Side-chain edits to a minibinder against protein yippee-like

The binder covers a surface of protein yippee-like made mostly of loops, bordered by strand and helix, where polar and charged side chains lie among a few hydrophobic ones. It is a 78-residue minibinder that meets this surface with its second and third helices and its C-terminal loop. All structures here are computed, as is every verdict on whether an edit strengthens, weakens or maintains binding; nothing is measured.

Target sequence: MGLAYNIYLNSKRIYGCKICKTHLADHDEIISRNFRGQHGKAFLFNSVVNVQLGEAGERNMITGRHVVRDVSCRQCKEVVGWKYDRAYESTEKYKEGKYILEQELMCQVS

Starting binder sequence: SFYEEVKRRAKEIARRLVEEQGDIERGLEVLAPRIKALHQAYEAMPGESKEKEAVSEAKFGLWDLYEELAPEAKGMYN

This is the structural model for those sequences.
């Protein structure tokens, strides 16, 4: 059962895709603002909406080995971040199941 | 601004540390654990504060230097 339509958030502060403005995340879902991606600063979110996930792949990161997937806007297909499937270091386990969206690939829509 | 200055000073201090190693690869080896330590320190701080934001800016200063010295590491995630 796939989604036939985008989910619209109605909270006070909402981030959307910079290209098409599709809603991606609620500001209140931010876990941490202390991340870095390809385009600079990135935010860790507990949950996101209206995305597609790429294939899982292992990556050696500065904080250790992880399994991640690209996160793309479902509407325009642009990659906007990644999802942590697995973190091998015990100190990094809090990331599992959580999403990164890159600041430069988002805009605040509300 | 204060945060821009924190980032700039952190990068300058880190650059001197790297230069003291006399070798870029050795410099990266001392820089990476410091970036990780700043990340972990930030995540351990409760709430929101200027001090917490400053730790994040210092980390990004060190990370900017890391990518400058090792361009192939651009896009390395944390």
């Amino acid at each position: 059962m796939g989604l036939a339509y985008n989910i619209y958030l109605n909270s006070k502060r909402i981030y959307g895709c910079k290209i098409c403005k599709t809603h991606l995340a609620d500001h209140d879902e931010i876990i941490s603002r202390n991340f870095r991606g390809q385009h600079g600063k990135a935010f860790l979110f507990n949950s996101v909406v209206n995305v597609q996930l790429g294939e899982a792949g292992e990556r050696n990161m500065i904080t250790g080995r992880h399994v991640v997937r690209d996160v793309s806007c479902r509407q325009c297909k642009e990659v906007v971040g990644w999802k942590y499937d697995r973190a091998y270091e015990s100190t990094e386990k809090y990331k599992e199941g959580k999403y990164i969206l890159e600041q430069e690939l988002m805009c605040q829509v509300s | 601004s204060f945060y821009e200055e924190v980032k700039r000073r952190a990068k300058e201090i880190a650059r001197r540390l790297v230069e003291e190693q006399g070798d870029i690869e050795r410099g990266l080896e001392v820089l990476a654990p410091r970036i990780k330590a700043l990340h972990q320190a930030y995540e351990a701080m409760p709430g929101e504060s200027k001090e917490k934001e400053a730790v994040s800016e210092a980390k990004f200063g060190l990370w900017d230097l890391y990518e400058e010295l090792a361009p192939e590491a651009k896009g390395m995630y944390n």

In the starting model, binder H39, S56 and K59 hydrogen bond to target N34. Binder F60 lies across target N34, F35, R36 and K41, and binder D64 and E67 form salt bridges with target R36. The binder's tail runs along target M61 and I62. This design is the first lead, and each design below is built from the current lead and compared with it.

The edit E43→K, in helix 2, is expected to hurt. The original glutamate hydrogen bonds to target S32 and rests against target Y94, whereas with lysine the model cannot place the binder reliably. Lysine reverses the charge and cannot accept a hydrogen bond, either of which may make it a poor partner for this site.

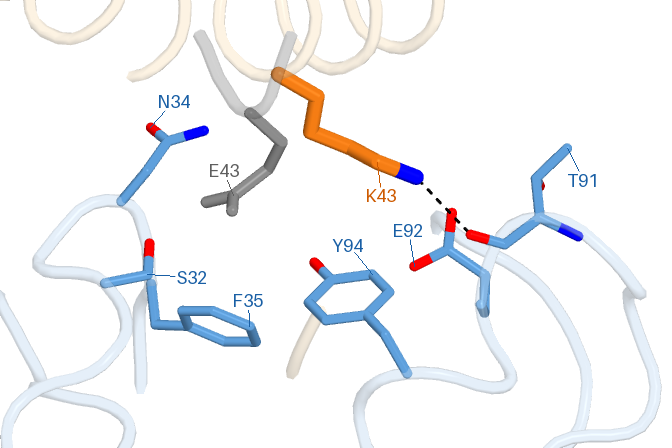
The E43→K edit near target S32, N34 and Y94, with the old side chain in gray, the new one in orange and target residues in blue. Each close-up shows one of several predicted models, with close polar atoms joined by dashes; some don't hold up in repeat predictions, and the text doesn't count them.

With A44→S, one position along helix 2, computed binding is essentially unchanged. Neither alanine nor serine keeps a stable contact with the target, so the added hydroxyl apparently has no partner there. The current lead keeps A44.

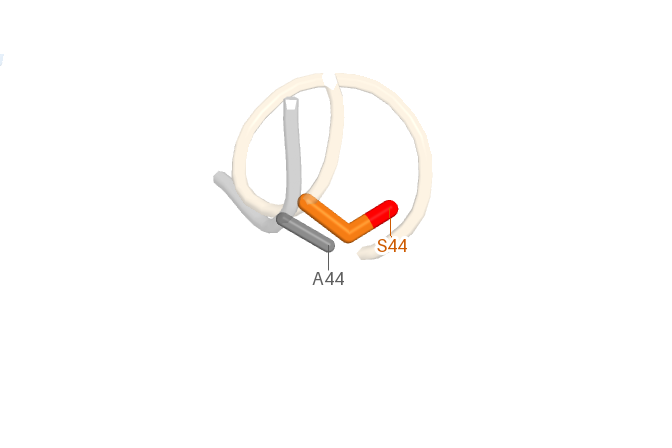
The A44→S edit, with no target residue near enough to draw.

The design W63→T/M76→F ranks higher and becomes the current lead. In helix 3, the bulky tryptophan touches target R36 and I62, and the smaller threonine keeps only R36. In the tail, phenylalanine lies against target R59, where methionine lay against target M61 and I62. Binder K36 and Y77 gain packing with target I62, and binder K74 reaches target Q38, although Y77 leaves target G37 and W82 and binder N78 loses a bond to the target N34 backbone. An aromatic ring suits the flat end of arginine, and removing tryptophan may let the tail settle differently, but neither edit can be credited alone.

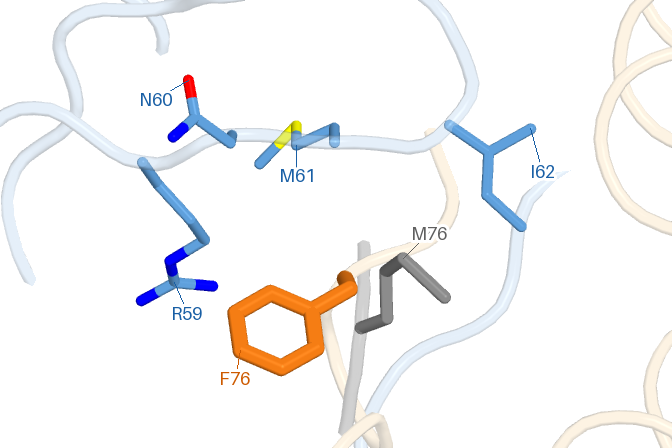
The M76→F edit beside target R59, N60, M61 and I62.

After K36→Q in helix 2, the binder is predicted to bind more weakly. Lysine does two jobs here, laying its hydrocarbon stem against target I62 and T63 and pairing its charged tip with target E89. The shorter, neutral glutamine only grazes target I62, T63 and E92, and binder K74 also loses target Q38. The missing salt bridge and looser packing are the likely cost, and K36 stays.

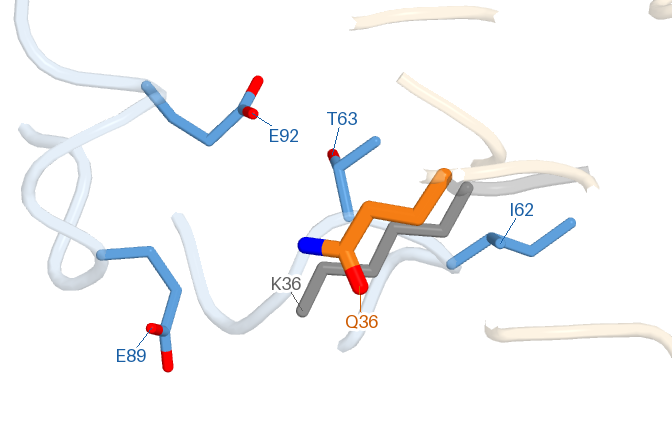
The K36→Q edit with target I62, T63, E89 and E92.

The tail edits F76→N/N78→T leave the ranking about level and are not carried forward. Binder N76 gives up the ring's contact with target R59 but makes a backbone hydrogen bond with target I62. Binder T78 preserves much of the asparagine's role, touching target F35 and bonding to the target R36 backbone, while its own backbone still reaches target Y84 and K95. This reliance on main-chain atoms may explain why the pair is tolerated.

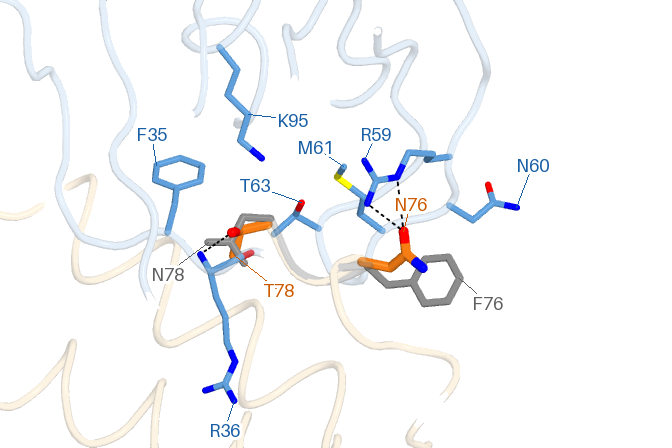
The F76→N and N78→T edits among target F35, R36, R59, T63 and K95.

Computed binding falls sharply with S56→N, in helix 3. Serine hydrogen bonds to target N34, and the asparagine variant yields no dependable arrangement of the complex. Asparagine can also form hydrogen bonds, so the trouble is plausibly its larger size and different geometry in a spot that fits a short hydroxyl.

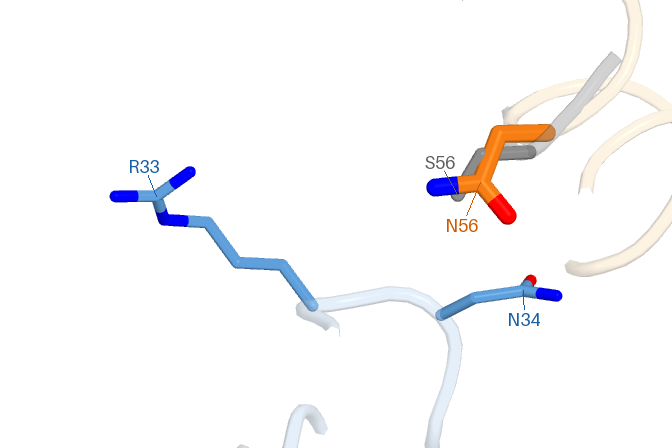
The S56→N edit next to target R33 and N34.

The pair E43→H/E67→D, in helices 2 and 3, is expected to make little difference. Histidine retains the hydrogen bond to target S32, trades one with target N34 for one with target Y94, and sets its ring against target F35 and Y94. Aspartate, though shorter than glutamate, still forms the salt bridge with target R36. Gains elsewhere, such as a bond from binder T63 to target R36, may offset losses such as the backbone bond from binder Y77 to target I62. The current lead keeps both glutamates.

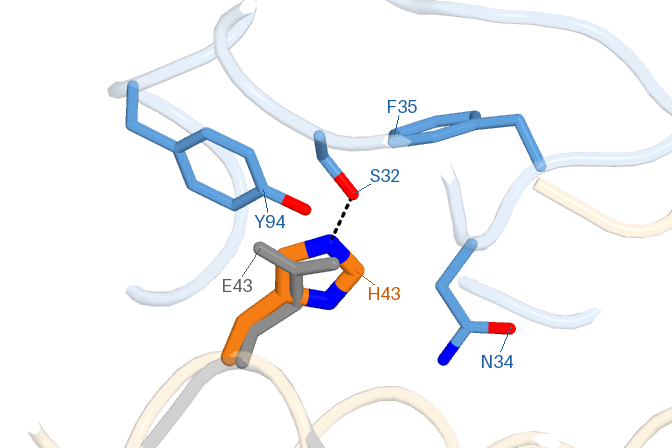
The E43→H edit with target S32, N34, F35 and Y94.

By the model, E51→A in helix 3 makes the design much less likely to bind. The glutamate has no lasting contact with the target, yet without it the binder finds no well-defined placement. The contacts do not explain this result; an effect on the binder's own fold or charge is possible.

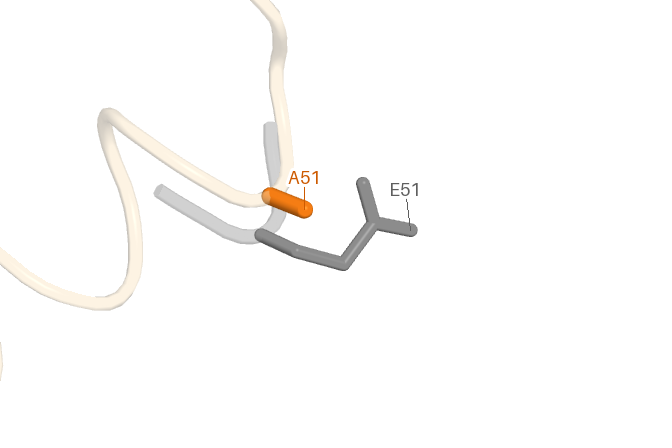
The E51→A edit, with no target residue within drawing distance.

The tail edit F76→L ranks lower. Phenylalanine rests on target R59, while leucine only brushes target R36 and I62. Binder H39 and K59 also lose hydrogen bonds to target N34, and binder K74 leaves target Q38. Hydrophobicity alone seems insufficient here. Since the earlier design with asparagine held level, the position may need a firm hold of some kind, through either side chain or backbone.

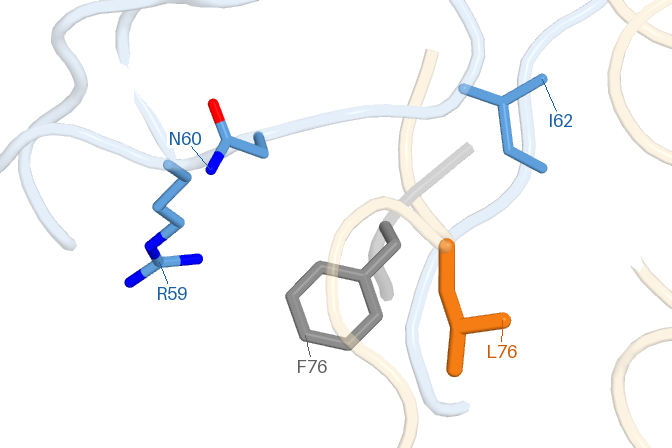
The F76→L edit beside target R59, N60 and I62.

With K74→T/F76→S, both in the tail, computed binding goes down. Threonine does not maintain the lysine's contact with target Q38, and serine replaces the packing against target R59 with glancing contacts. Helix 2 also loses some packing against target I62, T63 and Y94. The shorter side chains probably loosen the tail, though their separate effects are unknown, and neither is kept.

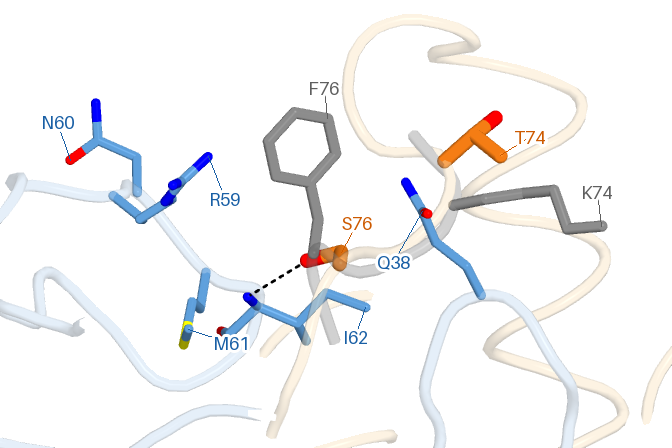
The K74→T and F76→S edits near target Q38, R59, M61 and I62.

Y77→K, the next position in the tail, is expected to hurt badly. Tyrosine sits against target R36 and I62 while its backbone hydrogen bonds to that of I62. With lysine, the model is unsure where the binder goes. A likely reason is that a flexible, positive side chain removes the broad ring surface and brings like charge close to the target arginine.

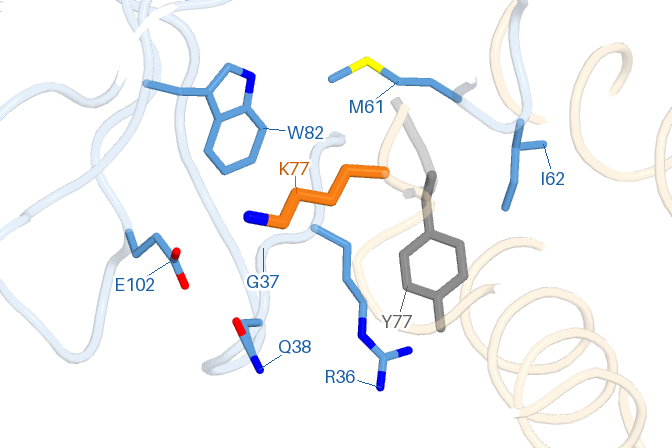
The Y77→K edit among target R36, G37, M61, I62 and W82.

The helix 3 design F60→L/E67→D is predicted to bind far more weakly. In the current lead, F60 covers target N34 and F35 and E67 pairs with target R36; the edited binder has no trustworthy docked position. Because D67 kept its salt bridge in an earlier design that held level, suspicion falls on the loss of the ring, although leucine is not tested alone.

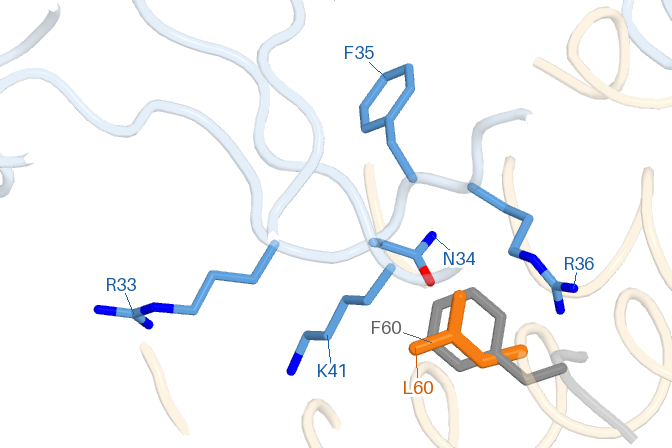
The F60→L edit over target N34, F35, R36 and K41.

Computed binding goes up with Y42→S, in helix 2, and this design becomes the current lead. Tyrosine simply leans on target N34, whereas serine hydrogen bonds to it. Neighboring binder E43 gains a bond to target Y94, while binder K36 and F76 lose their packing with target I62 and R59, respectively. A small hydroxyl appears to suit this side of the polar asparagine better than a bulky ring.

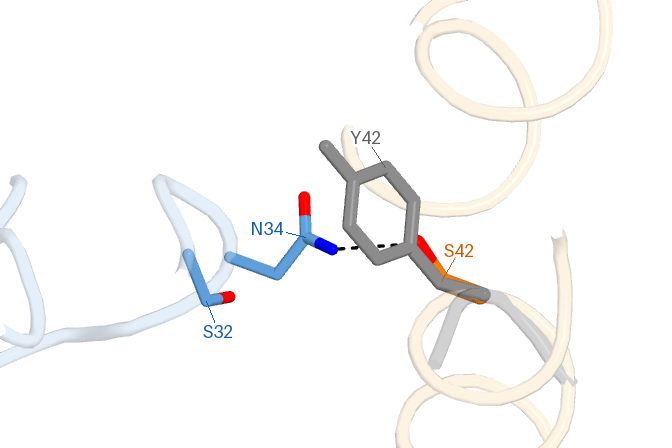
The Y42→S edit next to target S32 and N34.

The helix 3 edit K59→H is predicted to bind much more tightly and joins the current lead. Lysine hydrogen bonds to the backbone of target N34, while histidine makes only faint contact with that residue, so the local contacts do not account for the gain. Elsewhere, binder K36 returns to target I62, binder T63 bonds to target R36, and the backbone of binder G75 bonds to target R59, though binder H39 leaves target T63. The benefit may be indirect, through better seating of the binder or less positive charge near a basic target loop.

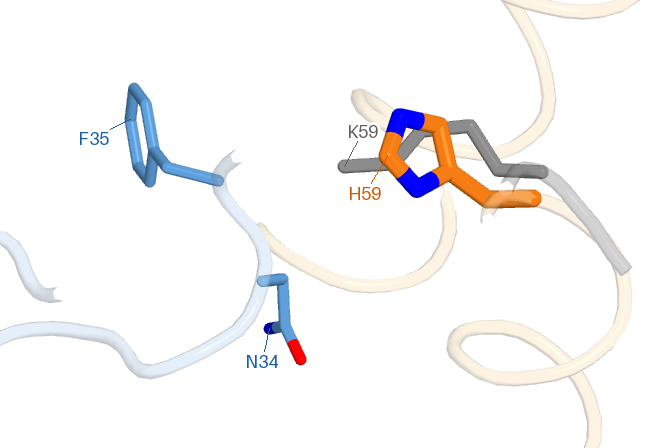
The K59→H edit beside target N34 and F35.

The adjacent edit F60→Q ranks far lower. The ring spans target N34, F35, R36 and K41, and glutamine replaces all that packing with a hydrogen bond to R36. Despite some new contacts elsewhere, binder E43, T63 and F76 lose hydrogen bonds to target N34, R36 and I62, respectively. Together with the leucine design, this suggests that the target loop needs a broad, flat side chain to lie against.

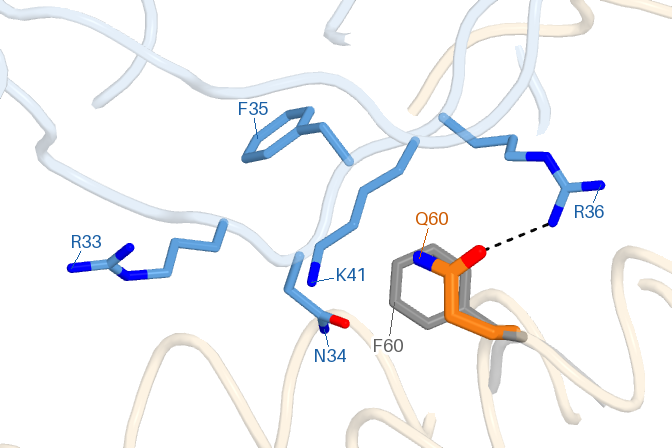
The F60→Q edit over target N34, F35, R36 and K41.

E43→Q, in helix 2, brings a large drop in computed binding. In the current lead, the glutamate hydrogen bonds to target S32, N34 and Y94. Glutamine is nearly the same shape and keeps the contacts with S32 and Y94, but lacks the charge and the bond to N34. These may matter in this lead, although histidine also lacked both and was tolerated alongside D67 in an earlier one.

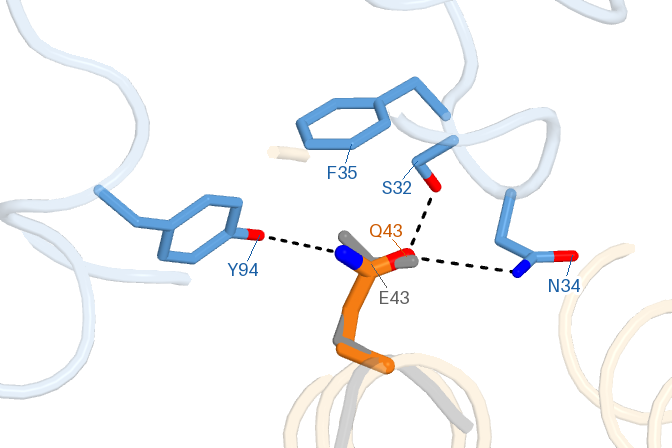
The E43→Q edit with target S32, N34, F35 and Y94.

At the same position, E43→M leaves the design far less likely to bind, by the model. Methionine touches target S32 and Y94 but makes none of the glutamate's hydrogen bonds, and binder K36 loses its hold on target I62 and E89. Filling the space is evidently not enough. Across the variants at this position, the site seems to favor well-placed hydrogen-bond acceptors, with histidine perhaps compensating through ring packing that glutamine cannot offer.

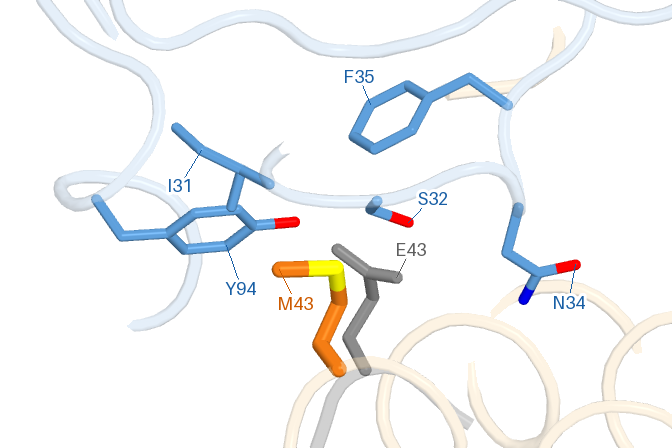
The E43→M edit near target I31, S32, N34 and Y94.

The design H39→Y/N78→Q, edited in helix 2 and the tail, is expected to hurt considerably. Tyrosine gives up the histidine's bond to the target N34 backbone, instead touching target N34, F35 and T63 and bonding to target Y94. Glutamine keeps the terminal asparagine's contacts and adds a backbone bond to target T63. Binder E43 and Y66 lose packing with target Y94 and I62, respectively. Two enlarged side chains may crowd the area around target F35, but the contacts neither explain so large a drop nor single out one edit.

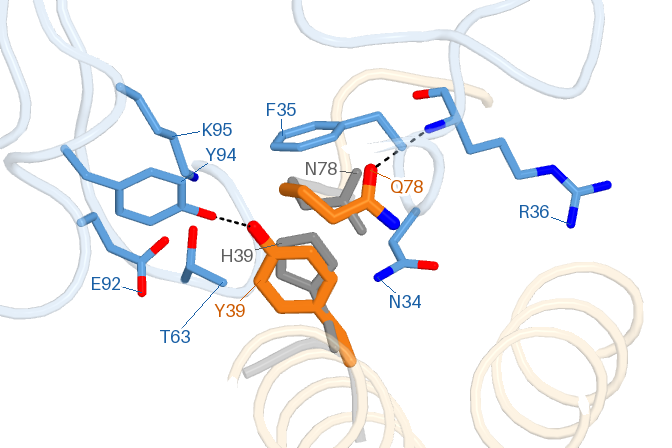
The H39→Y and N78→Q edits among target N34, F35, R36, T63, Y94 and K95.

With K36→H/N78→R, in helix 2 and the tail, predicted binding is much weaker. The model no longer settles on a complex, so no new contacts can be described. Histidine is probably too short and too weakly charged to replace the lysine's salt bridge with target E89. Arginine puts a long, positive side chain where asparagine fits between target F35, R36 and K95. Either edit or both could be responsible.

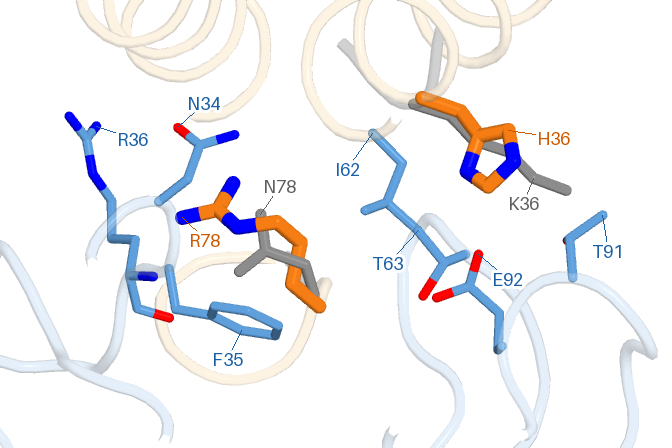
The K36→H and N78→R edits near target F35, R36, I62, T63 and E92.

The best design overall is Y42→S/K59→H/W63→T/M76→F. It ranks far above the starting binder, and its interface is predicted with confidence.

Final binder sequence: SFYEEVKRRAKEIARRLVEEQGDIERGLEVLAPRIKALHQASEAMPGESKEKEAVSEAHFGLTDLYEELAPEAKGFYN

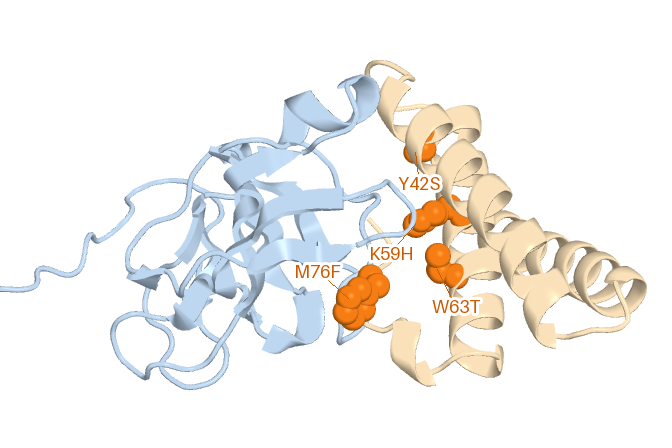
The whole final complex, with the target in pale blue, the binder in pale orange and the side chains that differ from the start as orange spheres.

The predictions favor a binder that surrounds target N34 with compact, well-placed polar groups: serines at binder positions 42 and 56, histidine at 39, and glutamate at 43, which also reaches target S32 and Y94. Histidine is strongly preferred to lysine at binder position 59, despite little direct contact. Aromatic rings are favored at binder position 60, across the target loop from N34 to R36, and at 77, against target R36 and I62. Charges are matched, with binder D64 and E67 at target R36 and binder K36 at target E89. Binder T63 and F76 are favored as a pair, and the tail holds on through backbone hydrogen bonds, ending in a small polar residue at 78.

The same predictions argue against lysine at binder positions 43 or 77, glutamine or methionine at 43, asparagine at 56, leucine at 76, and removal of the ring at 60 or the charge at 36. Larger residues at 39 and 78 are suspect, though seen only in paired edits. Binder E51 is also best kept, since a residue with no stable target contact can still matter greatly to computed binding.